# Fitting a helical minibinder to a fatty-acid binding protein

How can a binder cover exposed hydrophobic side chains without stranding the polar groups between them? That is the problem at this site, where a helix and a nearby loop mix greasy surface with hydroxyls and backbone amides. The target is a lipocalin/cytosolic fatty-acid binding domain-containing protein from Protostomia, and the binder has 94 residues.

Target sequence: MAAAFAGTWKLVESEKFDEYMKGCGVGLVTRTAANQLKPSQVISVDGDKITIKTLSTFKNTEVSFTLGQEFEETTADGRKMKTTYKMDGDKLVADLKPTKDGDTPSTYVREITPAGMTMTLTVKDVVCLRKYVKE

Starting binder: MEEESEEELEIMIEKALKIIKKMYEEVIEELRELGVDEEDIRELRRIVRAIIRKFRKEPKNGINIDALIEEVREFLQSVVIEEIAKKLGEEIKQ

Predicted structure:
């Protein structure tokens, strides 16, 4: 259930994040900065209401939502998206739909593993894997 | 590719790197005035070094140097803006 995602999670491994961001249209400087950061995610769960805070040295974001209910967010790189989070079995899945022509849809999948939490980010044909451990 | 063309590109790149270094040094002073920890300033230094390394390694043909400088300026400005917002949020809570 979604409660399993509650906690503070620290990034420890990242694969293809530069490629993912490039597929999203993120510029070289912003991608380079983002690749150097090791953000934490603070996830709070209250029934079907979830808050995800992403914390790093120079950029903090926060989204709060109800499972199954579409909401608007602005990604860290400034894209406006209409996002829906749902549980698919034990996975927490986000579908991000762009609001402007030219922007590309993407998907987040969070899954609890014995080692921690794995977040898979997909854009176009790029699959990015980021692994977190619970603090 | 003419030898003179390559030499002119190298000169332009070195000028761009000097501009980036100056922008970075000015931002560091601003962050210190805002009370940002030296550990966070060291992280910014690592980020800027990584940007410079990537810029030097990118294929130089077709590079828009002015656009790169502006992207660096925007990034550094966003760092300062984020730290100001954090300080204002702390003052509101107090």
């Amino acid at each position: 259930m979604a409660a399993a995602f509650a906690g503070t999670w620290k990034l420890v491994e990242s694969e293809k994040f530069d490629e993912y961001m490039k597929g999203c249209g993120v510029g070289l400087v912003t991608r380079t900065a983002a690749n150097q950061l090791k953000p934490s995610q603070v996830i709070s769960v209250d029934g079907d209401k979830i808050t995800i805070k992403t914390l790093s040295t120079f950029k903090n974001t926060e989204v709060s939502f109800t499972l199954g209910q579409e909401f608007e967010e602005t990604t860290a790189d400034g894209r406006k998206m209409k996002t829906t989070y749902k549980m698919d079995g034990d996975k927490l899945v986000a579908d991000l739909k762009p609001t402007k022509d030219g922007d590309t849809p993407s998907t987040y999948v969070r899954e609890i593993t014995p080692a921690g939490m794995t977040m898979t980010l997909t854009v176009k044909d790029v699959v990015c894997l980021r692994k977190y451990v619970k603090e | 590719m003419e030898e003179e063309s390559e030499e002119e590109l190298e000169i332009m790149i070195e000028k761009a790197l000097k501009i980036i270094k100056k922008m970075y040094e000015e931002v560091i002073e601003e962050l210190r005035e805002l009370g940002v920890d030296e550990e966070d300033i060291r992280e910014l230094r690592r980020i800027v070094r990584a940007i410079i390394r990537k810029f030097r390694k990118e294929p130089k043909n077709g590079i828009n140097i002015d656009a790169l400088i502006e992207e660096v300026r925007e990034f550094l400005q966003s760092v300062v803006i984020e730290e100001i917002a954090k300080k204002l949020g702390e003052e509101i809570k107090q």

All structures and outcomes here are computed predictions, and real binding may differ. Each mutant is made from, and compared with, the reference, meaning the best binder so far.

## E71I + F75H

Q: Judge the E71I + F75H mutant: does predicted binding drop?

A: Yes, sharply. In the binder's third helix, Glu71 hydrogen-bonds to the backbone of target Leu28 and Val29, while Phe75 covers target Val29 and Ala33. The mutant cannot be placed reliably. Isoleucine cannot form those bonds and histidine is more polar than phenylalanine, so either could be responsible.

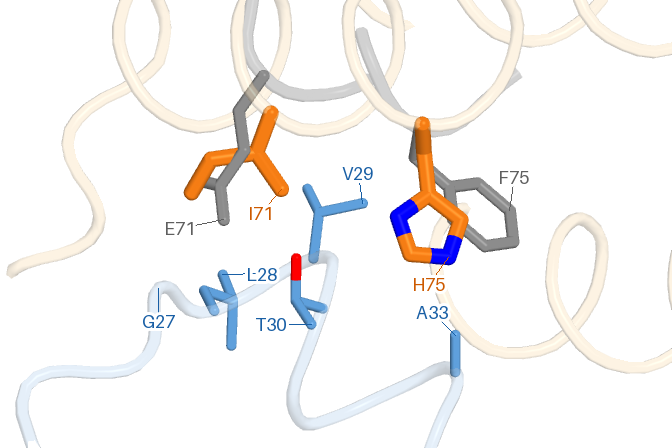
E71I + F75H on the reference pose, with old side chains gray, new ones orange, and target Gly27 to Thr30 and Ala33 blue. Throughout, dashed lines are the polar contacts of just the one model drawn; the description keeps to bonds found in a majority of the models.

## D40S + L68Y + E82I + K86V

Q: After D40S + L68Y + E82I + K86V, does modelled binding go down?

A: Yes, a long way. Binder Tyr68 gains contact with target Leu28 and Val29, but the hold on the target's loop loosens. Binder Ser40 only grazes target Thr57 and Phe58, Ile82 shifts to target Lys59, and Val86 loses a hydrogen bond to the Thr57 backbone. These losses may outweigh the gain.

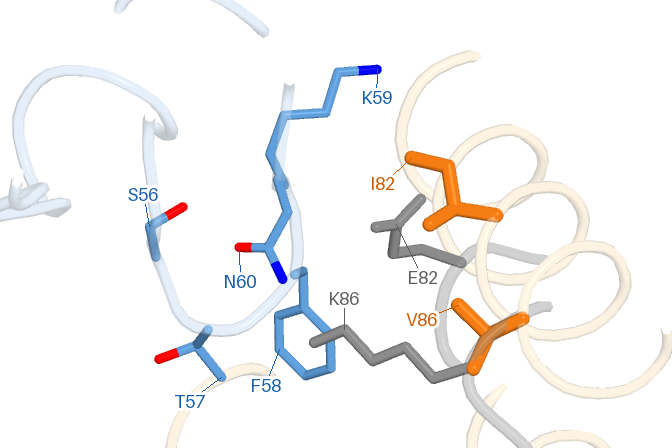
E82I + K86V beside target Ser56 to Asn60.

## K86R

Q: What does K86R do to predicted affinity?

A: It leaves it about the same, and the reference stays. Binder Lys86 bonds to the backbone of target Thr57, whereas arginine finds no lasting partner. That bond therefore seems dispensable.

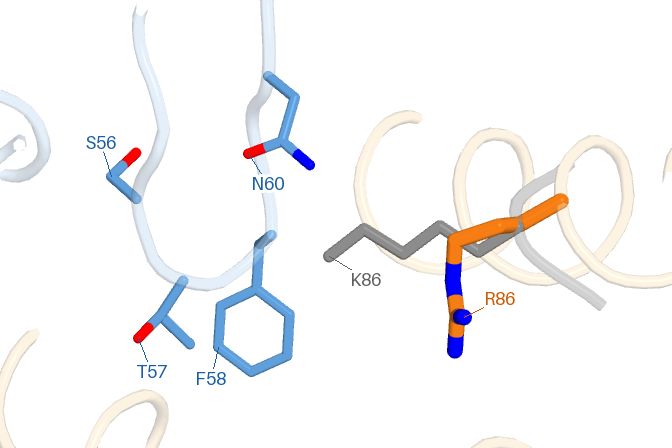
K86R near target Ser56, Thr57, Phe58 and Asn60.

## I47K + E82D

Q: Is I47K + E82D deleterious to computed binding?

A: No, it is roughly neutral, and is not kept. Binder Ile47 lies against target Ala33, Gln36 and Phe58, and binder Glu82 against Phe58. Neither replacement holds a contact, but the binder sits differently, so this says little about what the original arrangement tolerates.

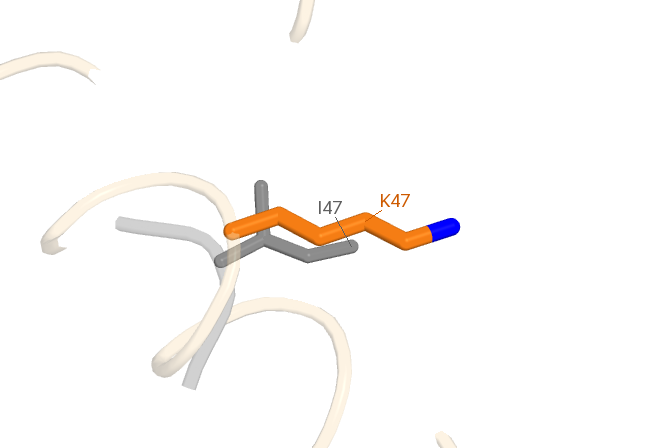
I47K, with the old binder laid onto the new pose and no target residue near enough to draw.

## F75S

Q: Does F75S leave predicted binding unchanged?

A: No, it falls steeply, with no dependable pose. Serine is small and polar, and probably cannot replace the binder ring that covers target Val29 and Ala33.

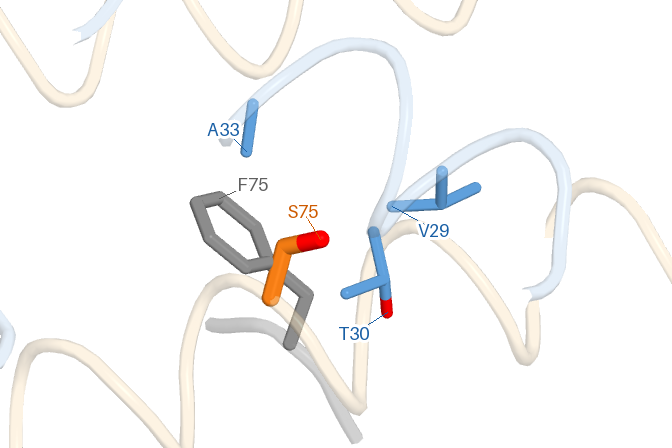
F75S on the reference pose, beside target Val29, Thr30 and Ala33.

## L44G + E58D

Q: Consider L44G + E58D: does expected binding drop?

A: Yes, heavily. In the binder's second helix, Leu44 meets target Phe58 and Glu58 meets target Leu28. With both shortened, placement becomes uncertain. Glycine removes packing and tends to weaken helices, though its share is not isolated.

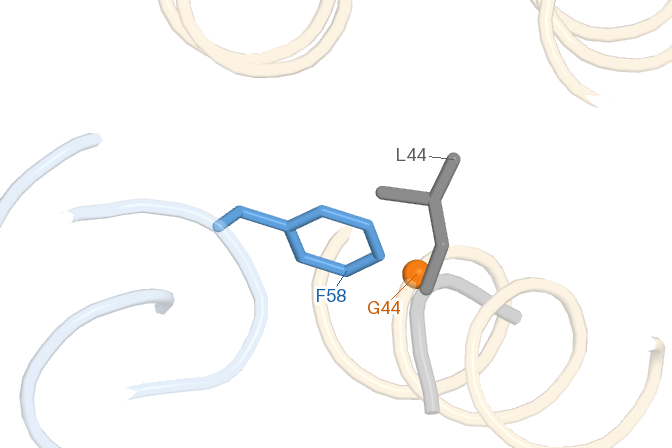
L44G on the reference pose, facing target Phe58.

## L44I

Q: After L44I, does predicted binding go down?

A: Yes, greatly, and no trustworthy complex emerges. Isoleucine is as greasy as leucine but branches nearer the backbone, which suggests that shape matters against target Phe58.

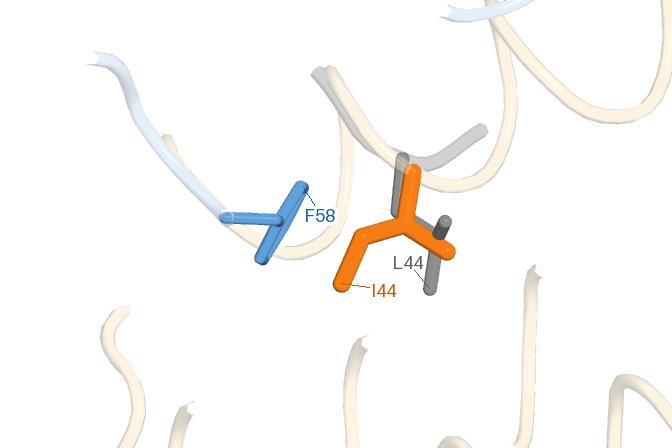
L44I on the reference pose, facing target Phe58.

## E43D

Q: What does E43D do to modelled affinity?

A: It lowers it. Binder Glu43 both hydrogen-bonds to target Thr57 and rests against it. Aspartate, one methylene shorter, keeps the bond but loses the packing, so the carbon contact appears useful.

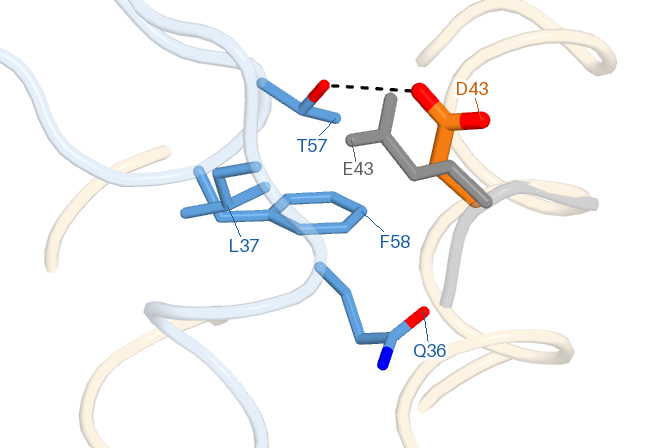
E43D among target Gln36, Leu37, Thr57 and Phe58.

## E43P + F75Y

Q: Is E43P + F75Y deleterious to predicted binding?

A: Yes, severely, and the pose is too uncertain to read contacts from. Proline may distort the binder helix facing target Thr57, but its effect cannot be separated from the tyrosine's.

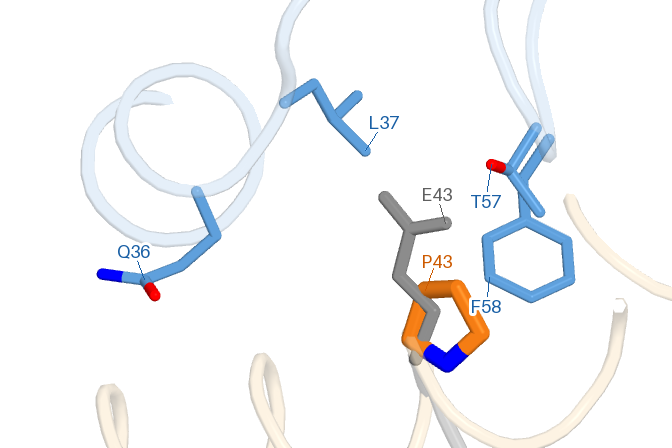
E43P with target Gln36, Leu37, Thr57 and Phe58.

## E43L + L44F + K86R + G89A

Q: Does E43L + L44F + K86R + G89A leave computed binding unchanged?

A: No, it goes up, and all four mutations enter the reference. Binder Leu43 gives up a hydrogen bond and lies against target Thr57 and Phe58, while binder Phe44 brings an aromatic ring to Phe58. Elsewhere in the binder, Arg86 only brushes the target, Ala89 has no stable contact, and Ala50 eases off target Gln36. Better hydrophobic cover of the loop is plausible, but no single mutation can claim the gain.

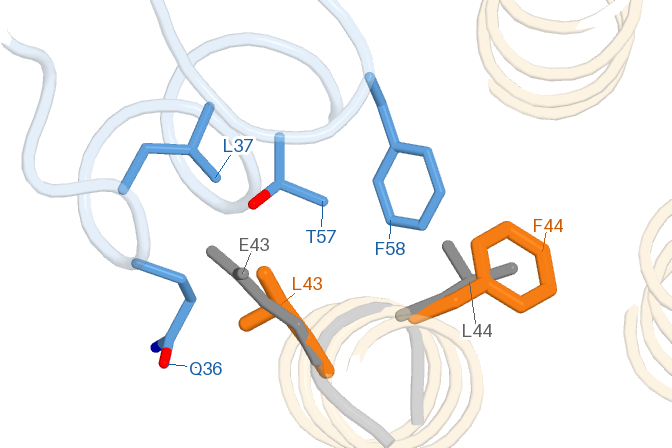
E43L + L44F with target Gln36, Leu37, Thr57 and Phe58.

## F44Q + E82K

Q: Judge F44Q + E82K: does predicted binding drop?

A: Yes, drastically, leaving no reliable pose. Glutamine puts a polar amide where a ring met target Phe58. Binder Glu82 in the reference touches target Phe58 and Lys59 and bonds to the Asn60 backbone, and a lysine there might repel Lys59. Either change could do the damage.

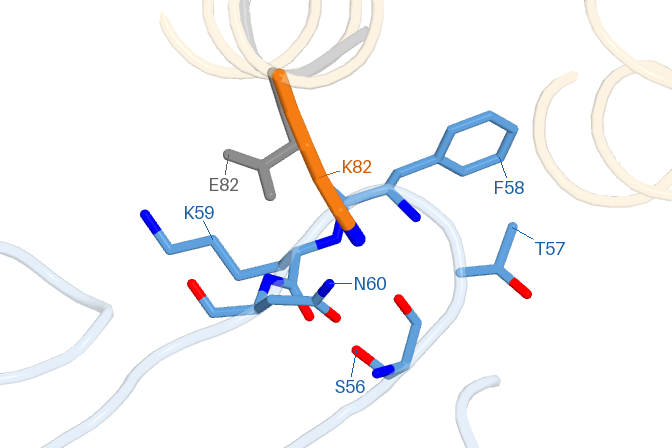
E82K on the reference pose, beside target Ser56 to Asn60.

## D40V

Q: After D40V, does expected binding go down?

A: Yes, by a lot. Binder Val40 keeps contact with target Thr57 and adds Phe58, and binder Lys54 gains a salt bridge to target Asp18. However, binder Glu82 loses target Lys59 and Asn60, so the new packing may come at the cost of a better fit across the loop.

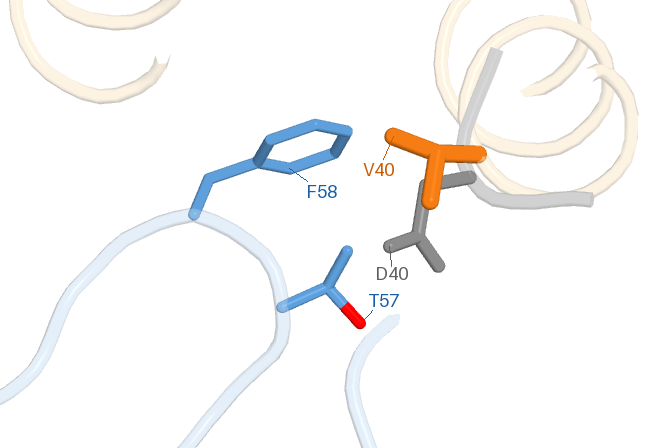
D40V beside target Thr57 and Phe58.

## E6D + D40A + F75Y + V80F

Q: What does E6D + D40A + F75Y + V80F do to predicted affinity?

A: It lowers it. Binder positions 6 and 80 make no lasting target contact, and Tyr75 keeps the old ring's partners. Binder Ala40 trades target Thr57 for Phe58, and Glu82 again loses target Lys59. The resemblance to D40V casts suspicion on position 40, without proof.

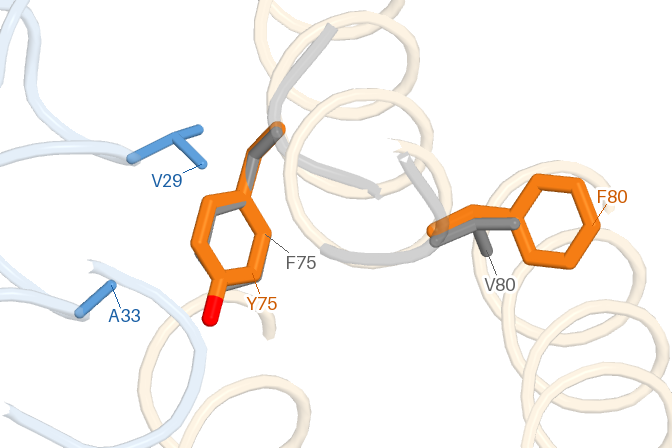
F75Y + V80F with target Val29 and Ala33.

## F44Y

Q: Is F44Y deleterious to modelled binding?

A: Yes, strongly. The ring still meets target Phe58, as binder Phe75 and Ser78 now do, but binder Glu82 lets go of target Lys59 and Asn60. The added hydroxyl may be hard to accommodate, shifting the fit around the loop.

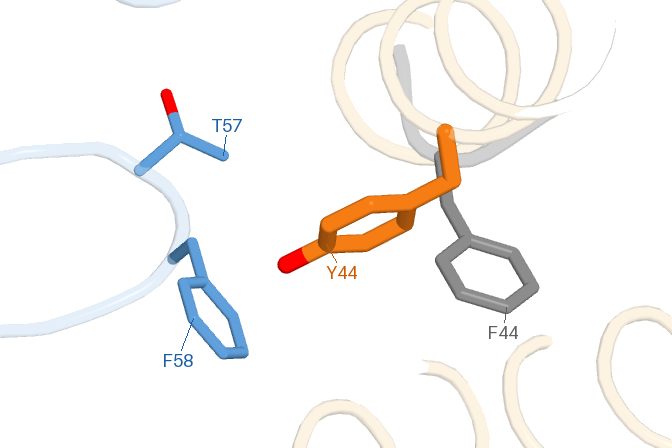
F44Y beside target Thr57 and Phe58.

## I51Y + R86M

Q: Does I51Y + R86M leave predicted binding unchanged?

A: No, it plunges, and the binder has no convincing placement. Binder Ile51 fits against target Val29 and Thr32, where tyrosine may be too bulky. Binder Arg86 makes only light contact, though losing its charge could also matter.

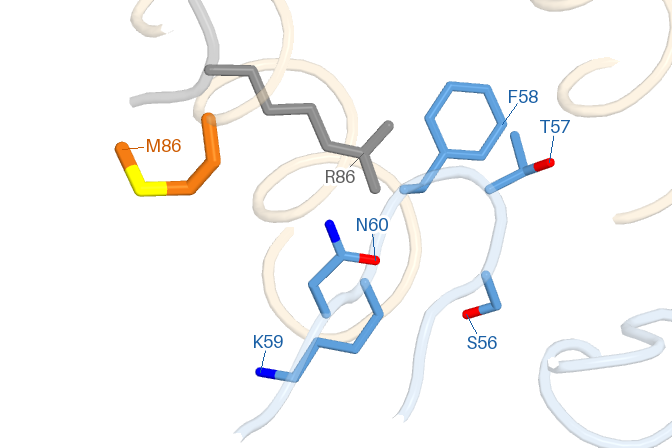
R86M on the reference pose, near target Ser56 to Asn60.

## V72T

Q: Consider V72T: does computed binding drop?

A: No, it climbs, and Thr72 joins the reference. Similar to valine in shape but more polar, it touches target Val29 more lightly, while binder Leu68 settles onto target Leu28. A small repositioning may help, though the contacts do not fully explain the gain.

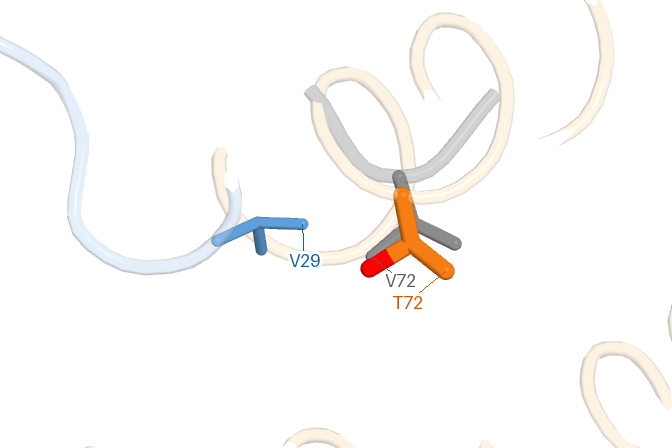
V72T beside target Val29.

## L43T + R46T + K54Q + E71H

Q: After L43T + R46T + K54Q + E71H, does predicted binding go down?

A: Yes, steeply, with no credible pose. In the reference, binder Leu43 meets target Thr57, Arg46 skims target Gln36, and Lys54 leans on target Leu28. Binder Glu71 bonds to the target backbone from Leu28 to Thr30 and to the Thr30 side chain. Losing that network is a likely cause, although not an isolated one.

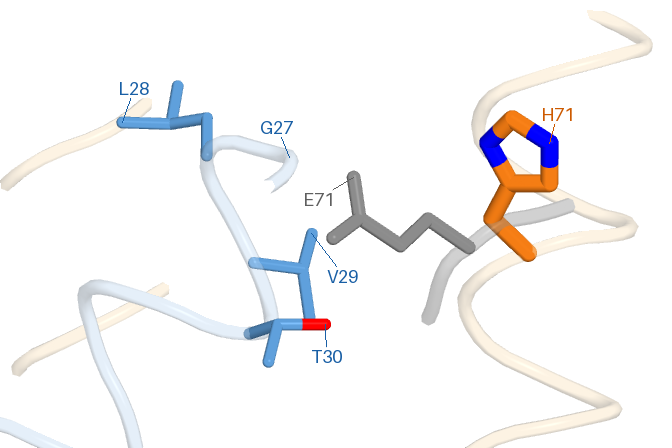
E71H on the reference pose, beside target Gly27 to Thr30.

## A50L + F75Y

Q: What does A50L + F75Y do to expected affinity?

A: It raises it, and both are kept. Binder Leu50 rests against target Gln36, which alanine hardly reaches, while Tyr75 still covers target Val29 and Ala33. The longer leucine may supply the gain, but neither mutation is tested alone. The earlier losses with F75Y evidently do not rule tyrosine out.

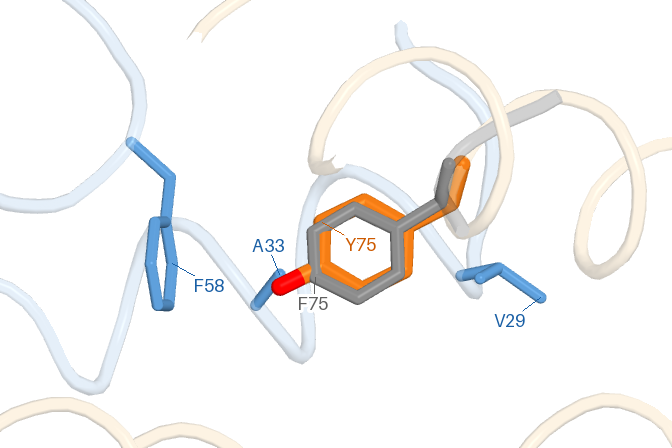
F75Y with target Val29, Ala33 and Phe58.

## The resulting binder

The best design carries E43L + L44F + A50L + V72T + F75Y + K86R + G89A. It is predicted to bind far better than the start, with a confidently modelled interface.

Final binder: MEEESEEELEIMIEKALKIIKKMYEEVIEELRELGVDEEDIRLFRRIVRLIIRKFRKEPKNGINIDALIEETREYLQSVVIEEIARKLAEEIKQ

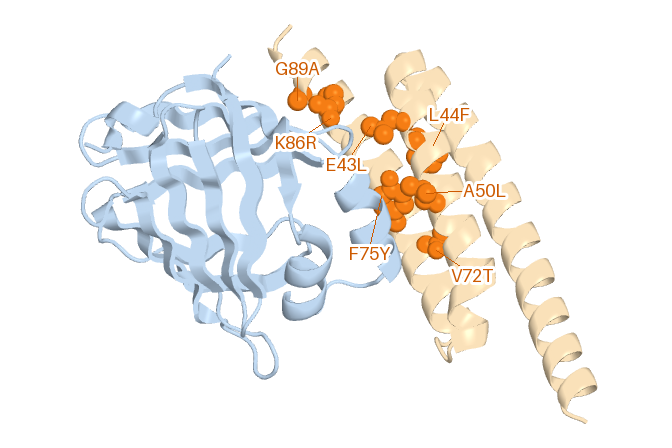
The final complex, with the target pale blue, the binder pale orange and the mutated side chains as orange spheres.

## What this target wants

At the target's Thr57 and Phe58, the predictions favor closely fitted hydrophobic cover: binder Leu43 and Phe44, supported by Leu31 and Val79. Position 44 accepts leucine or phenylalanine, while isoleucine and tyrosine each fare badly. Binder Asp40 is best retained, as is Glu82, which ends in a salt bridge with target Lys59.

Along the target's helix, they favor phenylalanine or tyrosine at binder position 75, aliphatic side chains at 47, 50 and 51, and threonine over valine at 72. Binder Glu71 supplies a carboxylate for the backbone at the start of that helix.

They argue against a small polar residue at binder position 75 and, less certainly, against glycine or proline in the second helix. Extra packing is not enough by itself: mutants that add contact with target Phe58 while binder Glu82 loses target Lys59 are all predicted to bind worse.